# Substitutions in a minibinder against endoribonuclease YbeY

The target is endoribonuclease YbeY from Bacillota.

Target sequence: MPVLVSNLQEEIPVEDNLYQLVEAVVMESLKAEGYSTEAEVGLIFVDDGYIQSLNAEYRGIDKPTDVLSFAMHEGEPMPEEEEAEDLLGDIVISLPTALRQSKEYGHSFEREVAFLTAHGALHLLGYDHQTEAERQVMREKEEAILGRLNITR

Starting binder sequence: PEEGETEEERERRQRRRRKVLKKLKRLAQALESGELSGATVLRKAKELLSADNDDILKKSLKKARKLSSDVSLKEFQKFVLDYMAAISADLAQ

Predicted structure:
């Protein structure tokens, strides 16, 4: 399985269905964008302290965040080449932050984690959200990915 | 980043770093499945990191030397994540 999920936190219990859910979201993100589903993506669940340390060290922002993406390619991946054995990168999600955000936004914890997973996957594929137009594109793609998997509010 | 480095040299360095990352991830999988012990995984990781005169590999080797000799799965996964984050951040510069 090219989606490798690791759990490095103990604060939020993680059930088997969450692993299955995030794997499906990554696979759907790759399919929807025309990328090989043989490409490797890592997904890592962490706590606030750990993601804050990554954010501080590698992004210069000493604050927790909900998700970080660490791409292994500069710019957009090359979707027309055979990359079955290549690493696209890793998505790092703070589960405590995801839980808090799910309560704030009024949807399930699982839906919040799925949303952050899709968001991270699109970043690995070269999407950005620096402008309002870019943010709208990403939101539309994220909702389409979740909709195709019947992950609703 | 290397001063005075050509784009071709930079690309080769990044490819080598990605190959090392792939191998570290395979070691983590072997540790998770029980195929290799923590001691064997850590020894092989140090060998990988010492094979090249790269500043990020050297820094990661120093960190690996501070890990428990029979590294736990979570310790090793965090080590691999830190290496991955470092090479990804350097690539973006």
């Amino acid at each position: 399985m090219p989606v490798l999920v690791s759990n490095l936190q103990e604060e939020i219990p993680v059930e088997d269905n969450l692993y299955q859910l995030v794997e499906a979201v990554v696979m759907e993100s790759l399919k929807a964008e025309g990328y090989s589903t043989e490409a490797e993506v890592g997904l890592i669940f962490v706590d606030d302290g750990y993601i804050q340390s990554l954010n501080a060290e590698y992004r210069g922002i000493d604050k927790p965040t909900d998700v970080l993406s660490f791409a292994m390619h500069e710019g957009e991946p090359m979707p027309e080449e055979e990359e079955a054995e290549d690493l696209l990168g890793d998505i790092v999600i703070s589960l405590p932050t995801a839980l808090r955000q799910s309560k704030e936004y009024g949807h399930s914890f699982e839906r919040e984690v799925a949303f952050l997973t899709a968001h991270g996957a699109l970043h690995l594929l070269g999407y950005d959200h620096q402008t309002e137009a870019e943010r709208q594109v990403m939101r539309e793609k994220e909702e389409a990915i979740l909709g195709r998997l019947n992950i609703t509010r | 980043p290397e001063e005075g480095e050509t784009e071709e040299e930079r690309e080769r360095r990044q490819r080598r770093r990605r190959k090392v990352l792939k191998k570290l991830k395979r070691l983590a999988q072997a540790l998770e499945s029980g195929e290799l012990s923590g001691a064997t995984v850590l020894r092989k990781a140090k060998e990988l990191l010492s094979a090249d005169n790269d500043d990020i590999l050297k820094k990661s080797l120093k960190k690996a030397r501070k890990l428990s000799s029979d590294v736990s799965l979570k310790e090793f996964q965090k080590f691999v994540l830190d290496y991955m984050a470092a090479i990804s951040a350097d690539l973006a510069q």

All structures and binding outcomes here come from computation, and none from measurement.

## Binder helices 1 and 4 at the target's strands and loops

The Q29->N/A85->R double substitution is predicted to severely compromise affinity for the target. In the starting design, which remains the parent, binder Q29 rests against target L4, and binder A85 against target Y58 and F70. The mutant cannot be placed reliably on the target, so its contacts are unknown. A long, charged arginine may fit poorly against the aromatic rings, but the two substitutions cannot be judged separately.

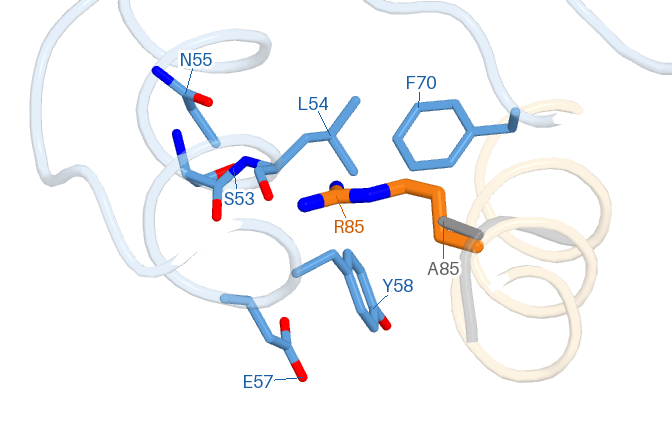
A85->R is overlaid on the parent's pose near target L54, Y58 and F70, with the old side chain in gray, the new one in orange and target residues in blue. These views use one predicted model apiece and draw its polar contacts as dashes; the description keeps to bonds found in a majority of the models.

Predicted binding after G38->A/L91->I is stronger, and this mutant becomes the parent. Binder position 38, in helix 2, has no lasting target contact in either form, while I91 in helix 4 meets target M72, H73 and E74 as the leucine does. Binder D82 trades a hydrogen bond with target Y58 for one with Y50 and no longer lies near the like charge of target E57. Alanine may steady its helix, or isoleucine may seat better on the target loop, but neither can take the credit alone.

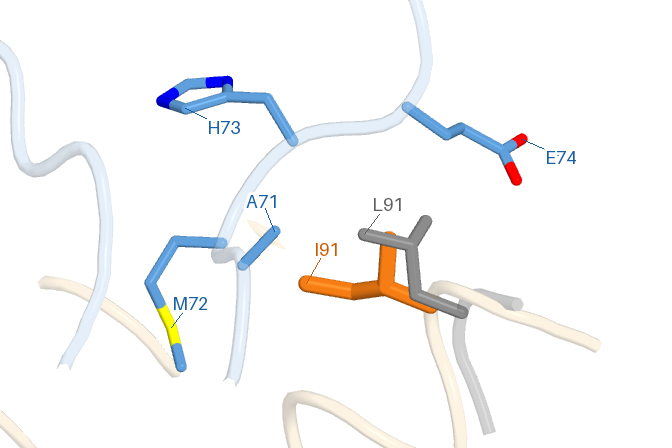
L91->I is shown with target A71, M72, H73 and E74.

With K25->V in place, modeled binding is far weaker than for the parent, which is kept. Binder K25 in helix 1 lies against target L4 and forms a salt bridge with target D90, whereas valine only grazes L4. The binder shifts, gaining backbone hydrogen bonds to target A71 while its R18 loses a hydrogen bond to target M72. The lysine's reach and charge probably help hold helix 1 in position.

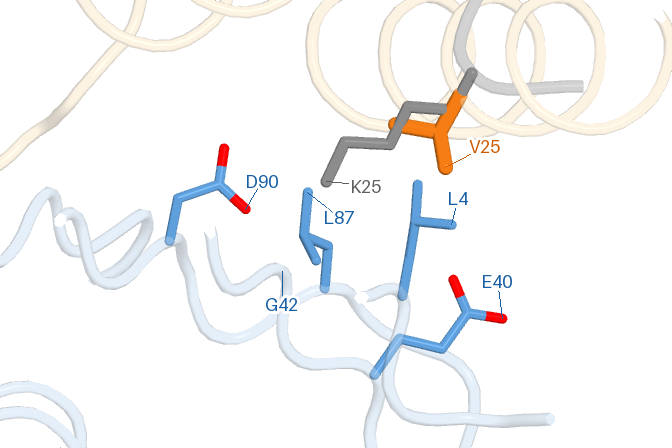
K25->V is shown with target L4, E40, L87 and D90.

The next mutant modeled is A85->M, and it appears to impair binding greatly. Methionine keeps the alanine's contacts with target Y58 and F70 and also reaches L54, but binder D82 loses its hydrogen bond to target Y50, and binder I91 parts from target H73. This suggests that there is room only for a small residue, which also fits the earlier arginine mutant. The parent keeps A85.

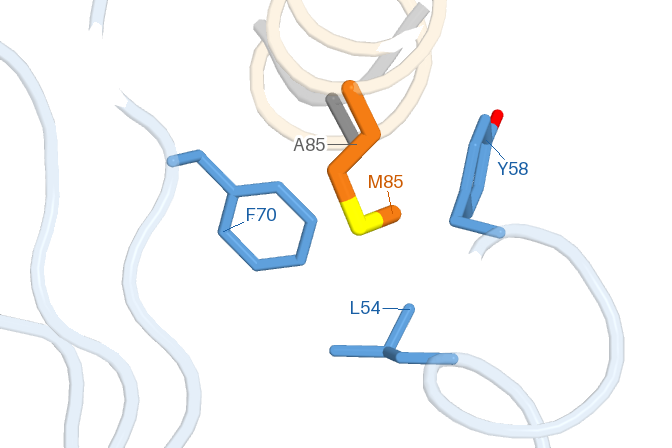
A85->M is shown with target L54, Y58 and F70.

## The flanks of the interface

Incorporating K22->R is not expected to alter affinity appreciably, and the parent stands. The lysine in binder helix 1 forms a salt bridge with target E85. Arginine instead pairs with target E40 and donates a hydrogen bond to the backbone of target D86. This acidic region seems to offer comparable partners to either basic side chain.

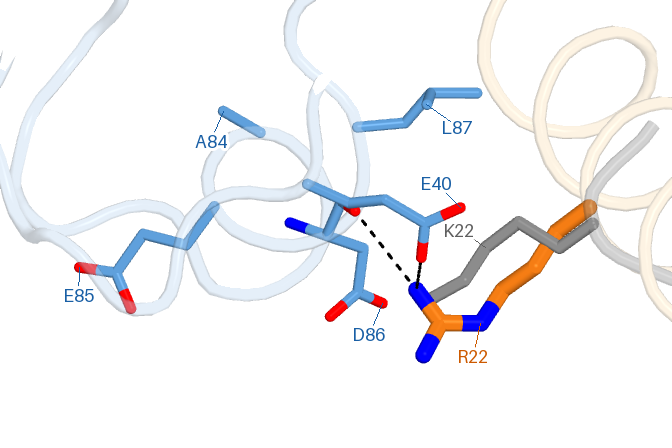
K22->R is shown with target E40, E85 and D86.

For the Q77->Y mutant, computed affinity declines sharply, so the glutamine stays. Binder Q77 in helix 4 touches target L8; tyrosine keeps that contact and adds packing and a hydrogen bond with target S6. Other contacts rearrange, however: binder K74 loses its salt bridge to target E10, and binder D82 gives up its bond to target Y50 and approaches the like charge of E57. Accommodating the ring may cost more than its local contacts return.

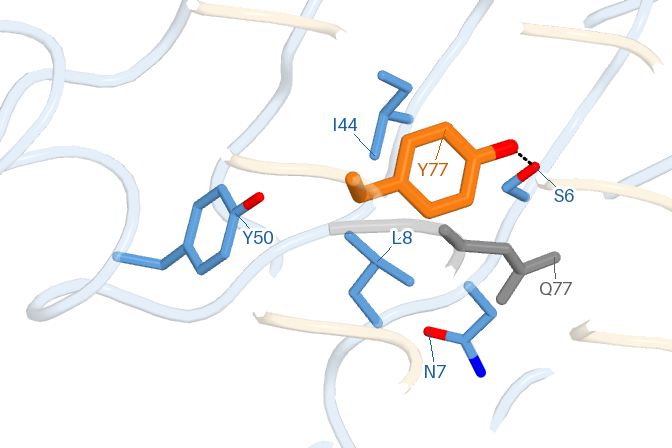
Q77->Y is shown with target S6, L8, I44 and Y50.

The R65->K substitution is predicted to spare affinity for the target, and it is not carried forward. Neither residue at this site in binder helix 3 makes a persistent target contact, and the positive charge is conserved, so the interface presumably sees little difference.

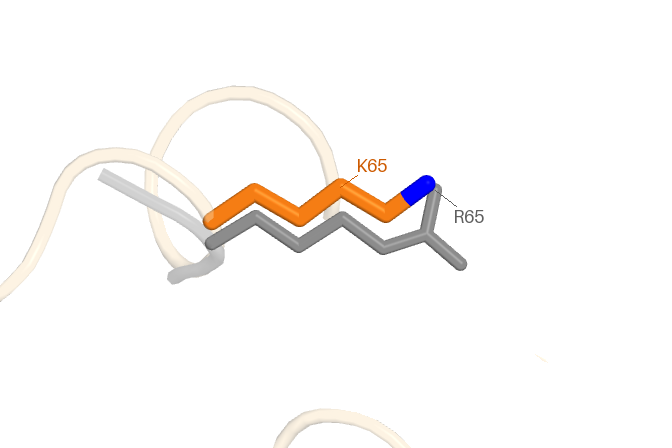
R65->K is shown, with no target residue near enough to draw.

## Binder helix 4 along the target surface

Modeled binding after D82->E is stronger, making this mutant the new parent. The aspartate forms a hydrogen bond with target Y50, while the glutamate, longer by one methylene group, only brushes target Y50 and Y58. These contacts do not explain the gain. One possibility is that glutamate, which generally suits helices better than aspartate, stabilizes binder helix 4.

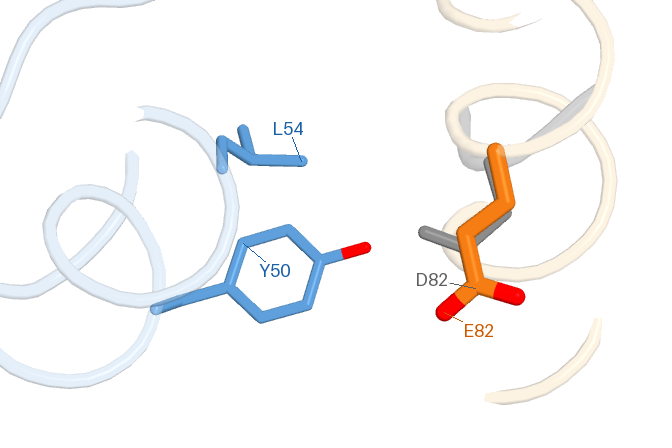
D82->E is shown with target Y50 and L54.

With S88->M in place, predicted binding is much weaker than for the parent, and the serine is retained. Binder S88 sits against target F70 and forms a hydrogen bond with the backbone of A71. Methionine spreads over target Y58, F70, A71 and M72 but has no hydroxyl for that bond. Binder L21, M84 and A85 also lose contact with target L87, M72 and Y58, respectively, suggesting that the larger side chain props the surfaces apart.

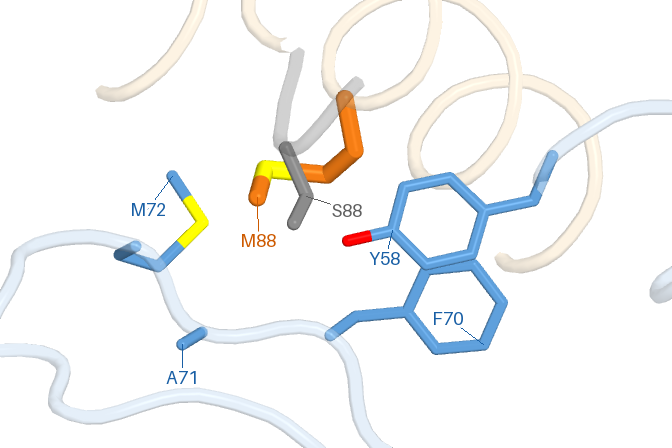
S88->M is shown with target Y58, F70, A71 and M72.

When Q77->E is modeled, it appears to leave binding essentially unaffected, and the parent is unchanged. Glutamate preserves the contact with target L8 and adds a hydrogen bond to target S6, while binder L81 reaches target V92. Tyrosine also bonds to S6, so that bond does not distinguish the two outcomes. A size close to that of glutamine is the likelier requirement.

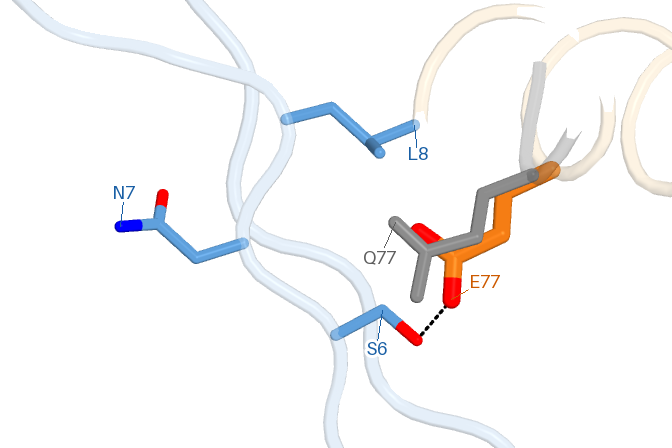
Q77->E is shown with target S6, N7 and L8.

For the A86->F mutant, predicted affinity declines, and the substitution is dropped. Binder A86 makes only glancing contact with target Y58, whereas phenylalanine lies against it. Binder A89 moves from that tyrosine to target A71 and H73, and target M72 loses its hydrogen bond from binder R18 and its contact with binder I91. The ring may gain its place by displacing the end of helix 4.

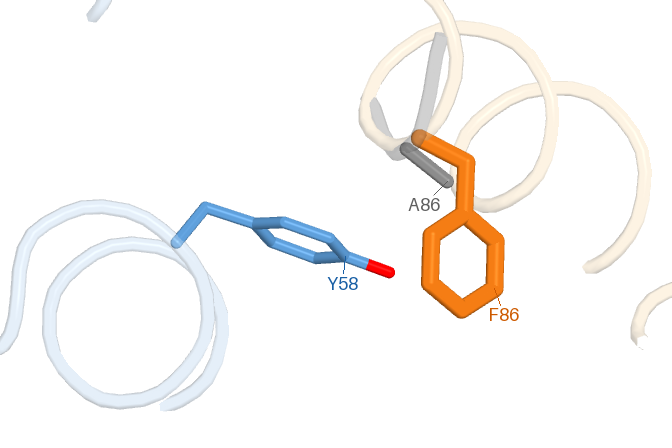
A86->F is shown with target Y58.

## Around target M72 and D90

The R18->K substitution is computed to leave affinity about where it is, so the parent keeps R18. Both residues lie against target M72 and form a hydrogen bond with its backbone. A long side chain ending in a positively charged donor seems sufficient at this position in binder helix 1.

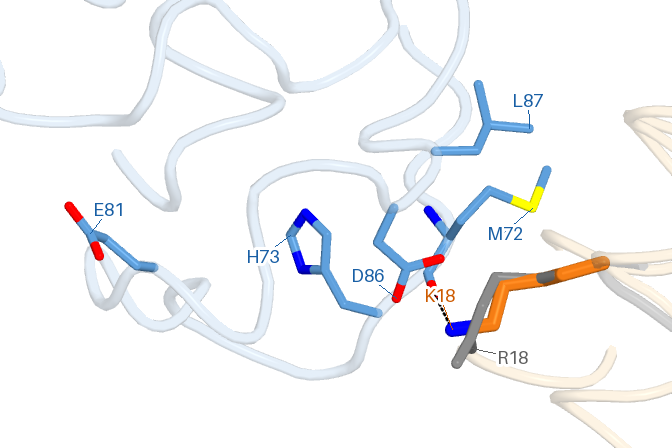
R18->K is shown with target M72, H73, D86 and L87.

Predicted binding after K25->R/Q77->Y is far weaker, and neither substitution is kept. Binder R25 loses the lysine's contact with target L4 but retains the salt bridge to target D90, adding another to E40 and a hydrogen bond to the G89 backbone. Binder Y77 extends from target L8 to S6 and I44. The binder shifts, its S88 leaves target F70, and its K74 again loses target E10. Because Q77->Y is strongly unfavorable alone in an earlier parent, it may account for this result, leaving the effect of R25 unresolved.

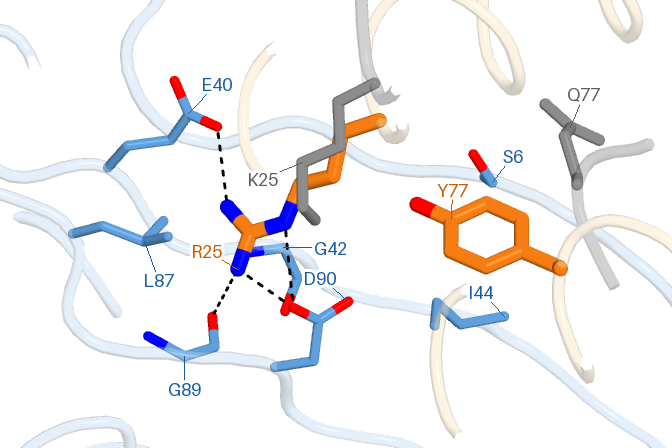
K25->R/Q77->Y is shown with target S6, E40, I44, G89 and D90.

With M84->S in place, computed binding is stronger than for the parent, which this mutant replaces. Binder M84 in helix 4 lies against target F70, M72 and D90. Serine gives up that packing and forms a hydrogen bond with target D90, while binder L81 gains contact with target D90 and V92, and binder E82 bonds to target Y50. A small hydroxyl side chain probably suits the aspartate better than a nonpolar one and may let the helix settle closer.

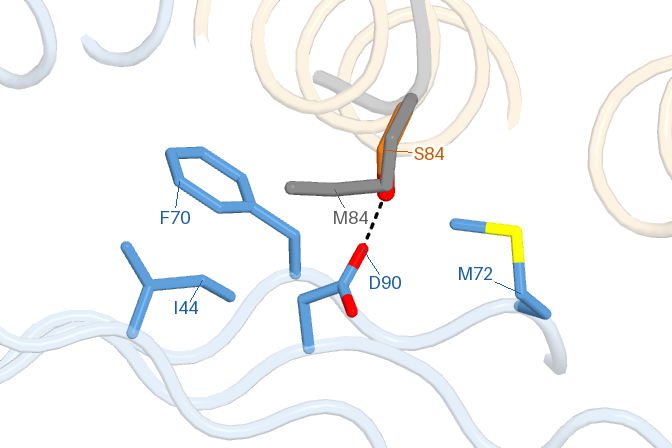
M84->S is shown with target I44, F70, M72 and D90.

## Binder helices 2 and 1

In the model of S50->A, binding appears largely unaffected, and the parent stands. Neither serine nor alanine at this position in binder helix 2 engages the target consistently, so the hydroxyl seems dispensable.

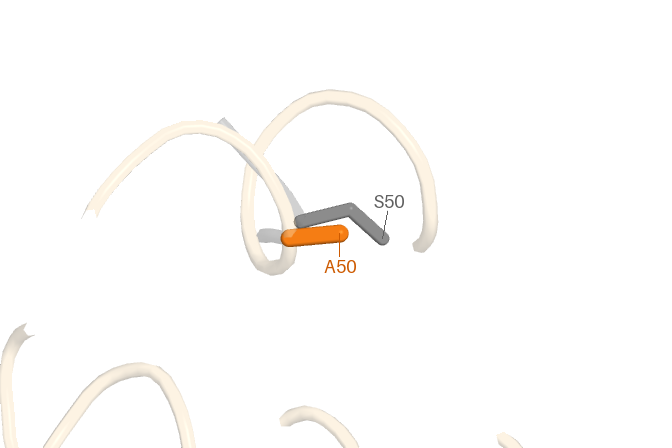
S50->A is shown, with no target residue within drawing range.

Incorporating A51->Q is predicted to make little difference to affinity, and it is not adopted. This neighboring binder position also lacks a stable target contact before and after substitution, and it evidently tolerates a longer, polar side chain.

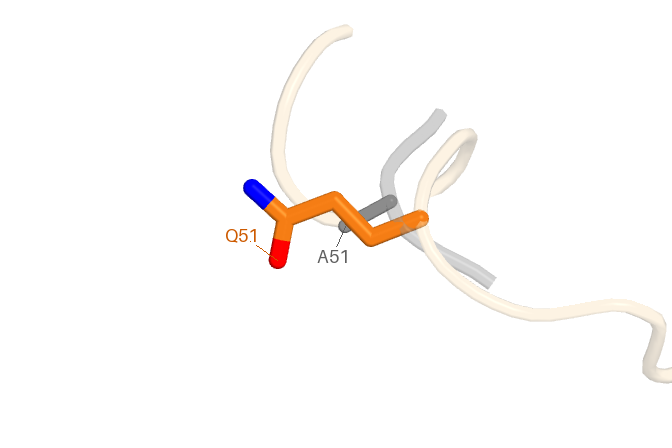
A51->Q is shown, with no target residue close enough to appear.

For the R17->A/L24->K mutant, modeled affinity falls steeply, and the parent is retained. Neither position in binder helix 1 holds a target contact in either form, and the only loss is the packing of binder K25 against target L4. That hardly explains so large a drop. A lysine in place of leucine could disturb the binder's own hydrophobic packing, but the removal of R17 may also contribute.

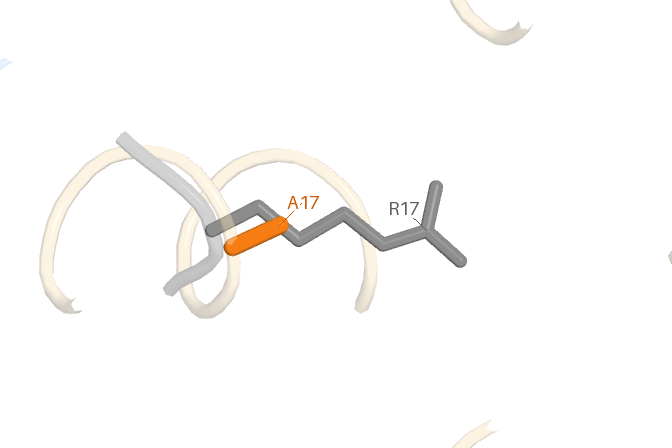
R17->A is shown, with no target residue nearby to draw.

## The whole interface

The best design carries G38->A/D82->E/M84->S/L91->I. It is predicted to bind far better than the starting design, and its interface is modeled with confidence.

Final binder sequence: PEEGETEEERERRQRRRRKVLKKLKRLAQALESGELSAATVLRKAKELLSADNDDILKKSLKKARKLSSDVSLKEFQKFVLEYSAAISADIAQ

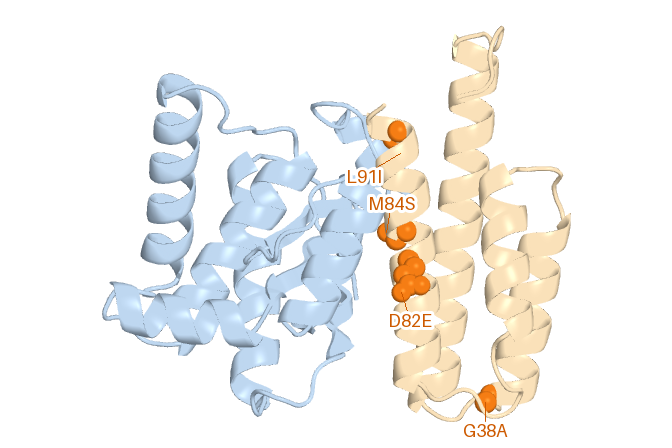
The final complex is shown with the target in pale blue, the binder in pale orange and the side chains that differ from the start as orange spheres.

The predictions favor a binder whose helix 4 lies close against the target, with small residues at its center. Alanine suits binder position 85, against target Y58 and F70, and serine suits positions 84 and 88, where it bonds to target D90 and the A71 backbone, respectively. Aliphatic residues flank this center: binder L81 meets target I44 and V92, and binder I87 and I91 meet target M72. Glutamate is preferred to aspartate at binder position 82, beside target Y50 and Y58, while position 77 accepts glutamine or glutamate. Binder A38 and I91 are supported only as a pair.

Around this core, the models favor long, basic side chains. The clearest case is binder K25, paired with target D90. Binder R10, R26 and K74 form salt bridges with target E74, E40 and E10, respectively, although none is tested directly. Either lysine or arginine serves at binder positions 18 and 22.

The predictions disfavor methionine at binder positions 85 and 88, aromatic rings at 77 and 86, a short nonpolar residue at 25, and the R17->A/L24->K pair. The bulky single substitutions in helix 4 each add local contacts while disrupting others, so a close fit along the whole helix appears to matter more than extra contact at any one position.